# Swap by swap: a minibinder against a Sphingomonas DUF6916 protein

The target is a DUF6916 family protein from Sphingomonas, or possibly one domain of it.

Target sequence: MLTVEDFTPHVGTEFVVRADDFEDRLTLVEAVASRRAPPEGLRHAFSLIFDGIRDDAMITNMIEFDHPVMGAQMMTPSAIGHSPTGGFRYEVLFN

Starting minibinder: SLREELREIVEANPDPREMRREIRDLVATDQGERGGIYEFPSVRVEFMVPPQLPDQIPLNVERRPR

Predicted structure:
């Protein structure tokens, strides 16, 4: 089970996102725990913020994120705006 | 109810970034809903927990045009 603490050491590092005909490089810019306490027995919810490079294609569904240390994780990012680096800004919300 | 709590957040938070954060925190701690579409005069909130990744919540918060 992943927690926000699994990701905080990797803030500032790059994840590669890949599918059949698609690739982007997403920098993890923030890992933030929810301000609300979780229900008893459940993980503290958290979100990850990524900045991508590609501005000609947006990630809109479940896709593999690959990191040299953490390995591959399947995630469902939501585009929340434009990134200062040229691509889109994405949030992945875990509960 | 989740709809009532969402309405309270939408009405209390004119800043879109703070509103999204409050909605995110509410939706992430709700145990009963696996998805829904909630429309208010100024905003539409949509989320859907994918069955393949039940611990993740894609969340869209869109401002509605006038």
């Amino acid at each position: 089970m992943l927690t926000v603490e699994d990701f905080t050491p990797h803030v500032g590092t790059e994840f590669v996102v890949r599918a059949d005909d698609f690739e982007d490089r997403l920098t993890l810019v923030e890992a933030v725990a929810s301000r609300r306490a979780p229900p008893e027995g459940l993980r503290h919810a958290f979100s990850l913020i990524f900045d991508g490079i590609r501005d000609d294609a947006m990630i809109t569904n479940m896709i593999e994120f690959d990191h040299p240390v953490m390995g591959a994780q399947m995630m469902t990012p939501s585009a929340i705006g434009h990134s200062p680096t040229g691509g889109f800004r994405y949030e992945v919300l875990f509960n | 109810s989740l709809r009532e709590e969402l309405r309270e957040i939408v009405e209390a938070n004119p800043d879109p970034r703070e509103m999204r954060r409050e909605i995110r925190d509410l939706v992430a701690t709700d145990q009963g809903e696996r998805g829904g579409i909630y429309e208010f005069p100024s905003v539409r909130v949509e989320f859907m927990v994918p069955p393949q990744l039940p611990d993740q919540i894609p969340l869209n918060v869109e401002r509605r045009p006038r």

Nothing here was measured: all structures and effects on binding are computed predictions.

## 1. D55M

It seems that D55M is unfavorable to predicted binding when placed in the parent sequence (the best design so far, here the starting one). The binder's loop residue Asp55 rests against target Arg43 and forms a salt bridge with it. Methionine keeps the backbone hydrogen bond to target Asn95 but loses Arg43, and binder Pro50 and Gln52 slip off target Met62. The missing charge pair probably helped position this loop. Asp55 stays.

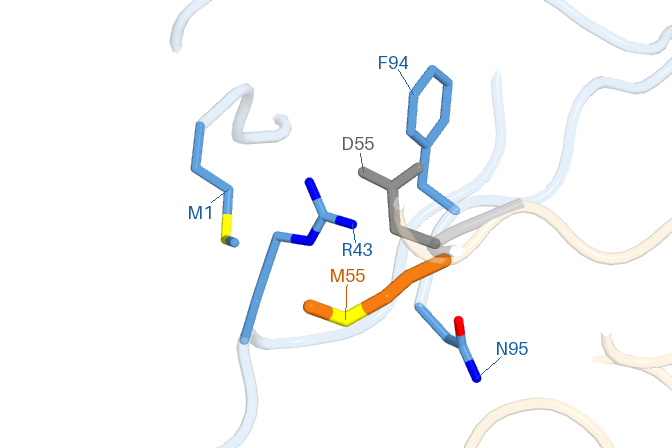
D55M near target Arg43, Phe94 and Asn95, with the old side chain gray, the new one orange and target residues blue. The close-ups each come from a single predicted structure, whose polar contacts are dashed; the discussion ignores those that don't recur across predictions.

## 2. L53A and D55E

Carrying L53A and D55E, the binder is predicted to bind far worse than the parent sequence. Its Leu53 normally lies against target Met62, Met74 and Met75. Alanine is probably too short to cover that greasy patch, while glutamate at 55 holds its charge farther out than aspartate does. The variant cannot be placed reliably on the target, so there are no new contacts to tell the two effects apart. Both swaps are dropped.

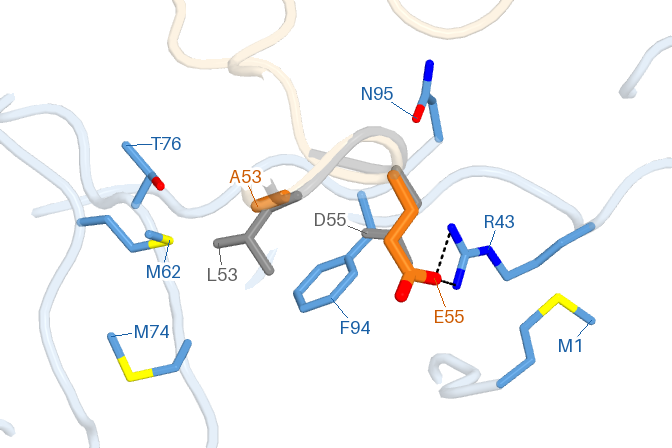
L53A and D55E, with target residues including Arg43, Met62 and Met74.

## 3. I57T and L59R

Once I57T and L59R are made, the modelled interaction is severely undermined. In the parent sequence, Ile57 pairs backbone to backbone with target Leu93 and touches target Asn95, while Leu59 makes a backbone hydrogen bond to target Ser78. Both swaps make a hydrophobic side chain polar, but no trustworthy binding geometry emerges, and this variant cannot show which is responsible. The parent sequence stands.

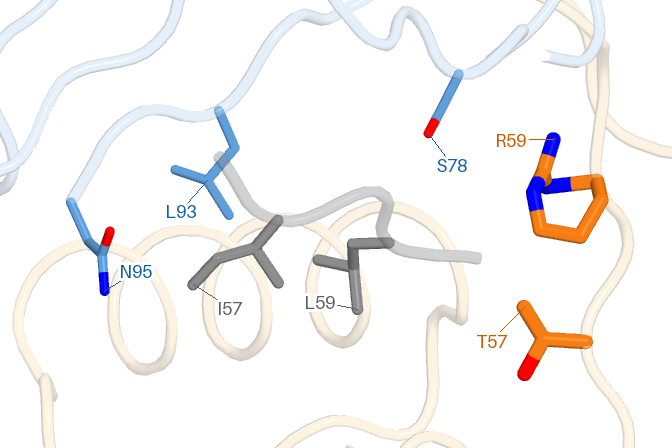
I57T and L59R laid onto the earlier design's pose, beside target Ser78, Leu93 and Asn95.

## 4. D25L

With D25L in place, predicted binding falls sharply. Asp25, on the binder's second helix, grips a target loop: it hydrogen-bonds to Ser34 and the Arg35 backbone, forms a salt bridge with Arg35, and leans on Arg36. A leucine side chain can supply none of those polar bonds, and the binder no longer settles into a dependable position. That suggests Asp25 is an anchor, and it stays.

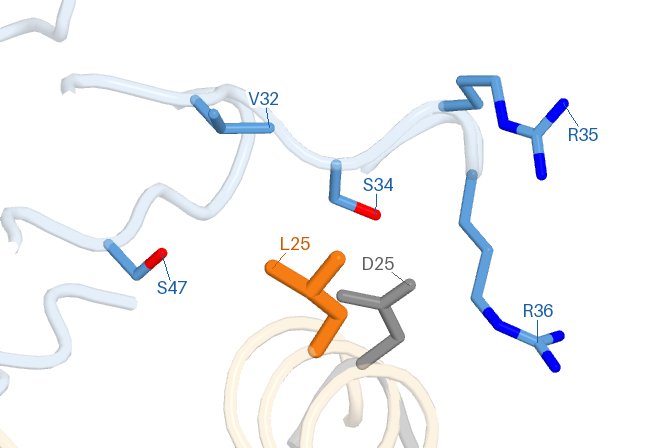
D25L beside target Ser34, Arg35 and Arg36.

## 5. T29Y

The computed effect of T29Y, judged against the parent sequence, is about neutral. Binder Thr29 only grazes the target, whereas tyrosine spreads along target Arg36 through Pro39 and hydrogen-bonds to the backbones of target Arg36 and Ala45. Meanwhile, binder Asp25 and Gln31 lose their packing against target Ser34 and Pro39, respectively. The gains and losses may cancel, and the swap is not kept.

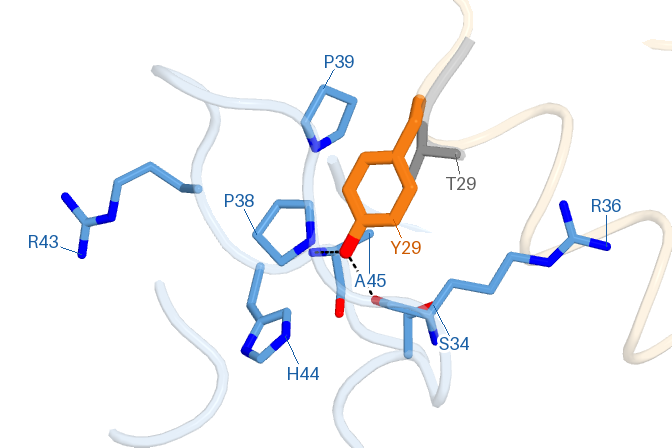
T29Y among target Arg36, Pro38, Pro39 and Ala45.

## 6. Q52E and I57T

The swaps are Q52E and I57T, and the binder's predicted hold on the target is much tighter. Binder Glu52 touches target Met62 just as glutamine did. Thr57 keeps isoleucine's backbone pairing and packing with target Leu93, and turns a simple contact with target Asn95 into a hydrogen bond. Nearby, binder Pro54 gains a backbone hydrogen bond to the same asparagine, and binder Asp55 shifts its packing from target Arg43 to Phe94.

Threonine plausibly suits this spot because it is branched like isoleucine but offers a hydroxyl, although neither swap is isolated here. The result also casts suspicion on L59R in variant 3. Both swaps enter the parent sequence.

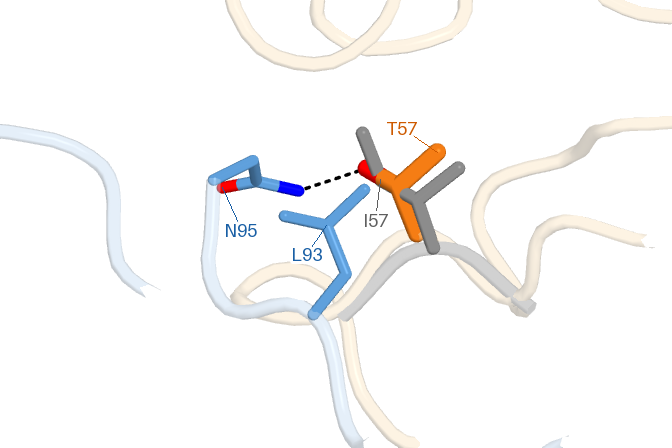
I57T beside target Leu93 and Asn95.

## 7. R24W and L53F

Placed in the new parent sequence, R24W and L53F seem unfavorable to predicted binding. Binder Arg24 lies across target Ser47 and Leu93 and forms a salt bridge with target Glu91. Tryptophan adds contacts with target Ser34, Ala45 and Phe46 but gives up the charge pair. Phenylalanine at binder position 53 keeps target Met62 and Met74 while losing Met75. The added bulk apparently fails to repay one or both losses, and neither swap is kept.

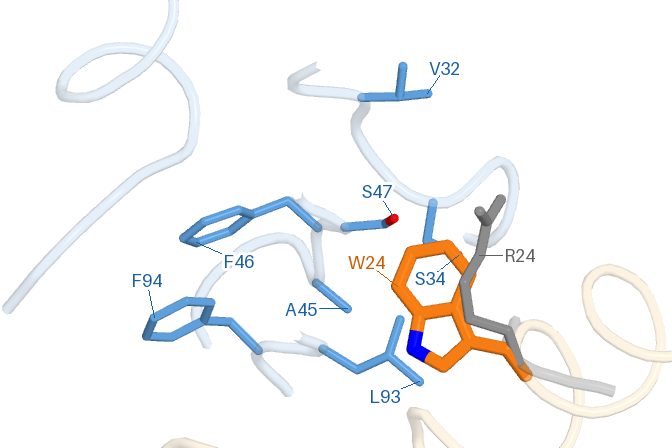
R24W among target Ser34, Ala45, Phe46, Ser47 and Leu93.

## 8. L26R

Carrying L26R, the binder is expected to bind much like the parent sequence. Both the old and new side chains lie against target Arg36. Arginine brings two positive charges together, and binder Thr29 loses its own contact with that target residue. Perhaps the flexible side chains and surrounding water soften the repulsion. Leu26 stays.

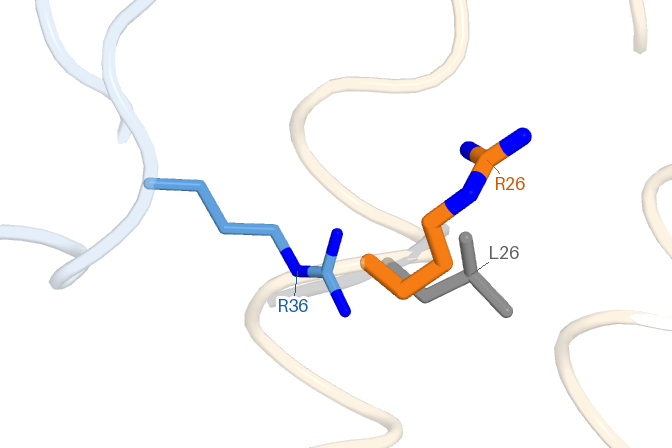
L26R next to target Arg36.

## 9. L53M

Once L53M is made, the modelled interaction is essentially preserved. The binder's new methionine still covers target Met62 and Met74, and trades target Met75 for Thr76. A flexible hydrophobic side chain of similar size appears to do leucine's job. With no clear gain, the parent sequence keeps Leu53.

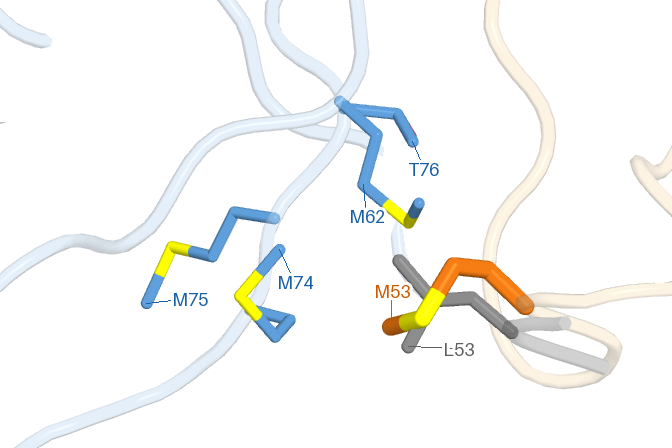
L53M with target Met62, Met74, Met75 and Thr76.

## 10. P58V

With P58V in place, predicted binding rises. Position 58 sits in the binder's third strand, where proline and valine both touch target Thr76. Valine generally suits a strand better, which may help, but the local contact does not explain the gain. Farther away, binder Glu5 gains a salt bridge with target Arg36 and binder Thr29 a hydrogen bond to target Ser34, while binder Leu59 loses its backbone bond to target Ser78. Val58 is carried forward.

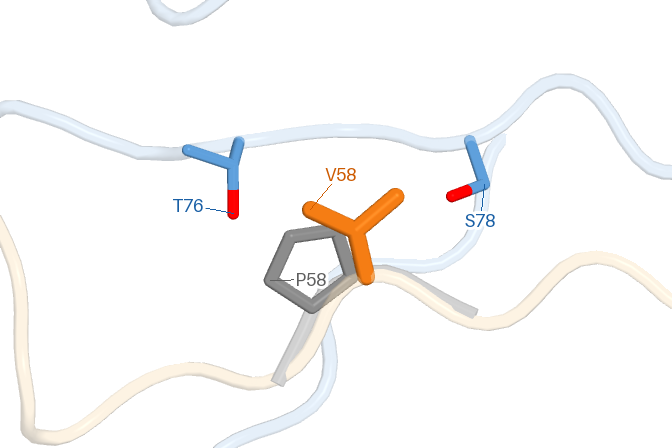
P58V near target Thr76 and Ser78.

## 11. E52H

Judged against the parent sequence, the predicted effect of E52H is roughly neutral. Binder Glu52 rests on target Met62, which histidine hardly reaches. Neither that contact nor the negative charge looks essential, an indirect hint that I57T mattered more in variant 6. Glu52 remains.

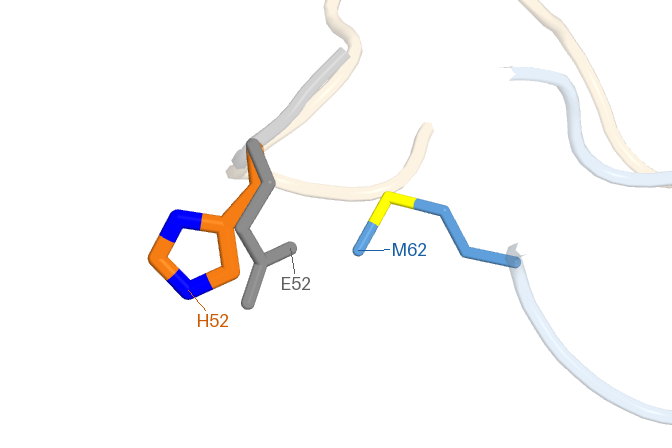
E52H beside target Met62.

## 12. R20Y

The swap is R20Y, and the computed hold on the target is tighter. Arg20, on the binder's second helix, touches target Ile80 and forms a salt bridge with target Glu91. Tyrosine gives up both, instead lying against that glutamate and hydrogen-bonding to it. Since binder Arg24 already supplies a countercharge, a stiffer, neutral partner may be more useful than a second arginine. Tyr20 joins the parent sequence.

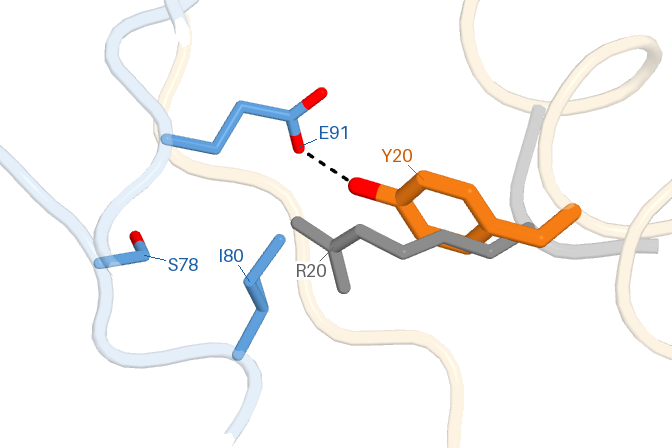
R20Y with target Ser78, Ile80 and Glu91.

## 13. P50Y

It seems that P50Y is inconsequential for predicted binding. Pro50, in the binder's loop, only brushes target Met62 and Thr76, and tyrosine finds no lasting contact. Binder Gln56 loses a backbone hydrogen bond to target Asn95 at no evident cost. Position 50 looks peripheral, and the swap is left out.

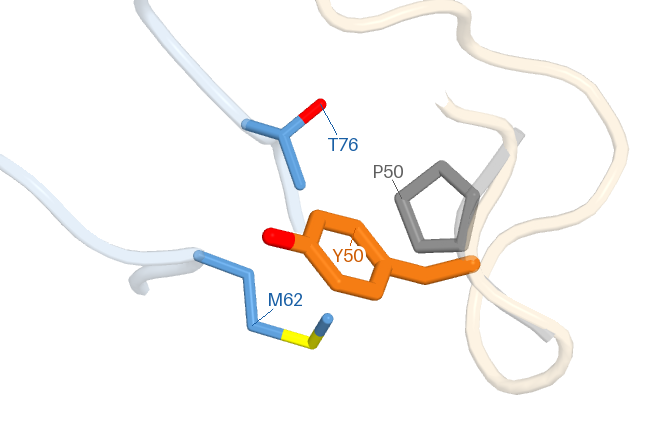
P50Y with target Met62 and Thr76.

## 14. Y20Q and A28L

Carrying Y20Q and A28L, the binder is predicted to bind far worse than the parent sequence. Glutamine at 20 loses tyrosine's grip on target Glu91. Binder Ala28 sits against target Leu93, and leucine extends that contact to target Ala45 and Asn95. However, binder Thr29 lets go of target Ser34 and Arg36, and binder Thr57 stops packing against target Leu93. Crowding at 28, the loss at 20, or both could be responsible. Both swaps are discarded.

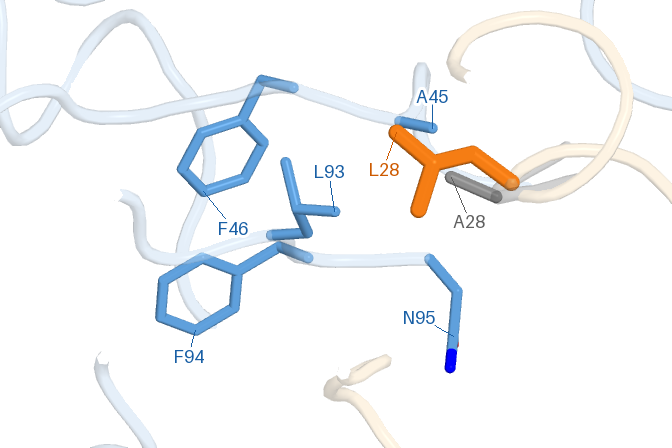
A28L among target Ala45, Leu93 and Asn95.

## 15. D25Y and P50I

Once D25Y and P50I are made, the modelled interaction is greatly weakened. Tyrosine at binder position 25 lies against target Ala33, Ser34 and Arg36 but lacks aspartate's hydrogen bonds and its salt bridge to target Arg35. Binder Glu18 loses its bridge to that arginine too. Isoleucine at 50 stays as marginal as proline. Given variants 4 and 13, losing Asp25 is the likelier cause. Neither swap is retained.

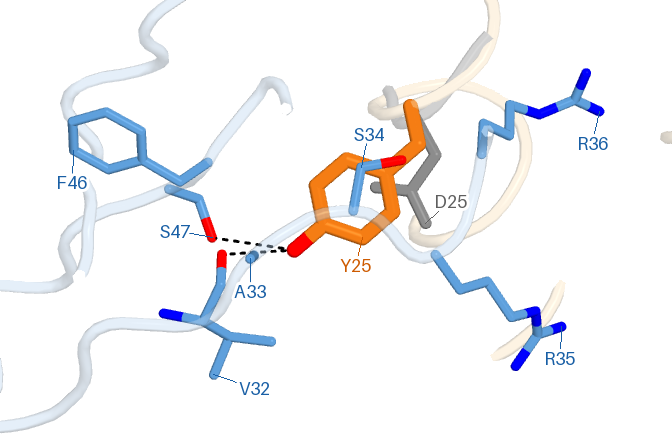
D25Y beside target Ala33, Ser34, Arg35 and Arg36.

## 16. R24L and L53Y

With R24L and L53Y in place, computed binding falls. Leucine at binder position 24 preserves the packing against target Ser47 and Leu93, but not the hydrogen bond to the serine or the salt bridge to target Glu91. Tyrosine at 53 keeps target Met62 and Met74 while losing Met75 and Thr76. As in variant 7, the lost charge and the new ring are both plausible causes. The parent sequence is unchanged.

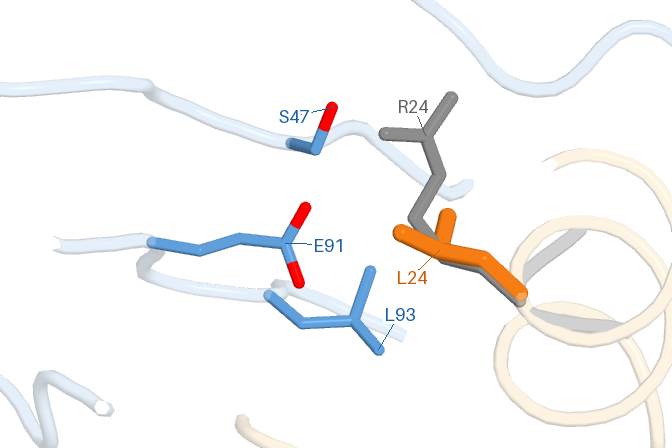
R24L with target Ser47, Glu91 and Leu93.

## 17. R24Y

The predicted effect of R24Y on binding is a large reduction. Tyrosine still touches target Leu93 and hydrogen-bonds to the backbones of target Phe46 and Phe94, but arginine's links to target Ser47 and Glu91 disappear. Binder Glu5 and Thr29 also lose their polar bonds to the target's Ser34 to Arg36 loop. This single swap isolates position 24 and suggests that arginine's combination of a long stem and a charged tip is hard to replace. Arg24 stays.

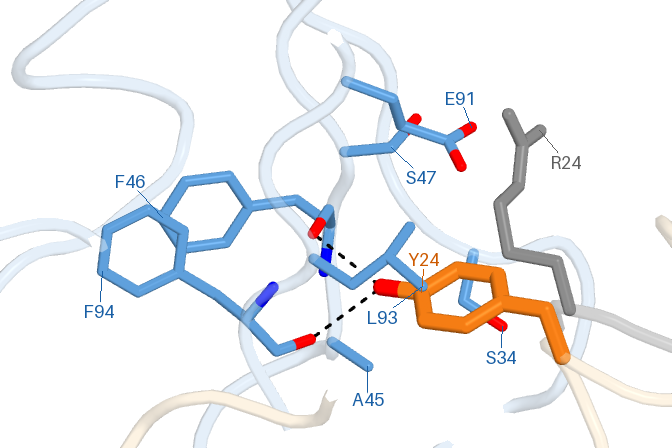
R24Y among target Phe46, Ser47, Glu91, Leu93 and Phe94.

## 18. E18R and T57L

The swaps are E18R and T57L, and the binder's expected hold is looser. Reversing the charge of binder Glu18 removes its salt bridge with target Arg35, and the new arginine finds no stable partner. Leucine at 57 maintains the backbone pairing and packing with target Leu93 but loses the hydrogen bond to target Asn95. Either missing polar contact could account for the decline, and both swaps are dropped.

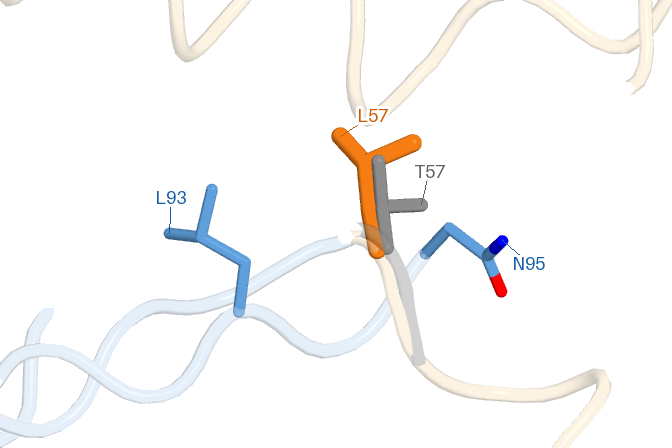
T57L beside target Leu93 and Asn95.

## 19. E18Y and Q56W

In the parent sequence, E18Y and Q56W seem strongly unfavorable to predicted binding. Tyrosine at 18 forfeits the salt bridge to target Arg35. Binder Gln56 hydrogen-bonds to the backbones of target Met74 and Thr76; tryptophan still contacts target Met75 and Phe94 but makes neither bond. Binder Leu53 also comes away from target Met74 and Met75, possibly displaced by the large ring. The two effects cannot be separated, and neither swap is kept.

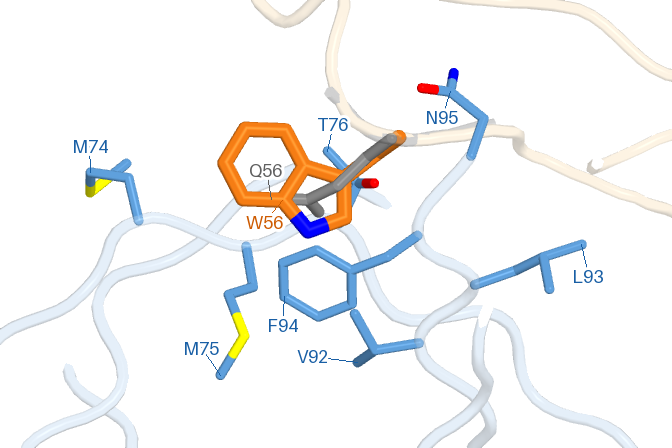
Q56W among target Met74, Met75, Thr76, Phe94 and Asn95.

## The best design and what this target wants

The best design carries R20Y, Q52E, I57T and P58V. It is predicted to bind far better than the start, with a confidently modelled interface.

Final sequence: SLREELREIVEANPDPREMYREIRDLVATDQGERGGIYEFPSVRVEFMVPPELPDQTVLNVERRPR

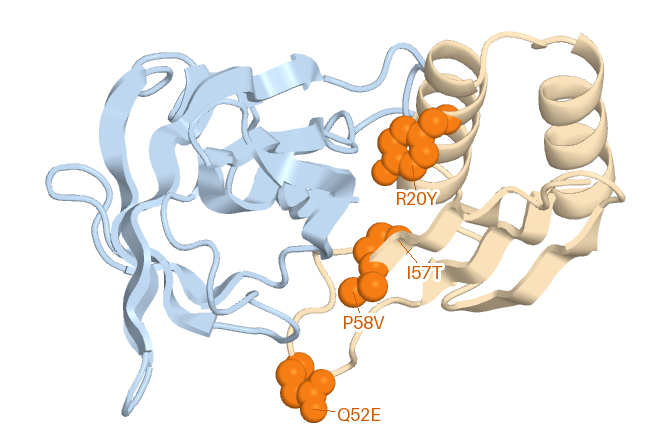
The whole final complex, with the target pale blue, the binder pale orange and side chains that differ from the start as orange spheres.

On the binder's second helix, the predictions favor specific polar partners. Asp25 engages the target loop from Ser34 to Arg36, backed by binder Glu18 and Glu22 at target Arg35. Binder Arg24 spans target Ser47, Leu93 and Glu91, and tyrosine is preferred over arginine at 20 as that glutamate's second partner. Keeping position 28 small looks prudent, although it was never changed alone.

Along the binder's loop and third strand, they favor leucine or methionine at 53 for the target's methionine patch, and valine over proline at 58. Paired swaps also point to glutamine at 56 for bonding to the target backbone, and threonine at 57 for target Leu93 and Asn95. Aspartate does better than methionine at 55. Binder positions 26, 29, 50 and 52 each tolerate the single swap tried, without clear benefit.

The predictions argue most clearly against trading binder Arg24 or Asp25 for hydrophobic or aromatic side chains. Alanine or a ring at 53, tryptophan at 56, arginine at 59 and loss of the acid at 18 are also suspect, though seen only in pairs. On this target, touching more surface generally does not improve predicted binding when it costs an anchoring polar contact.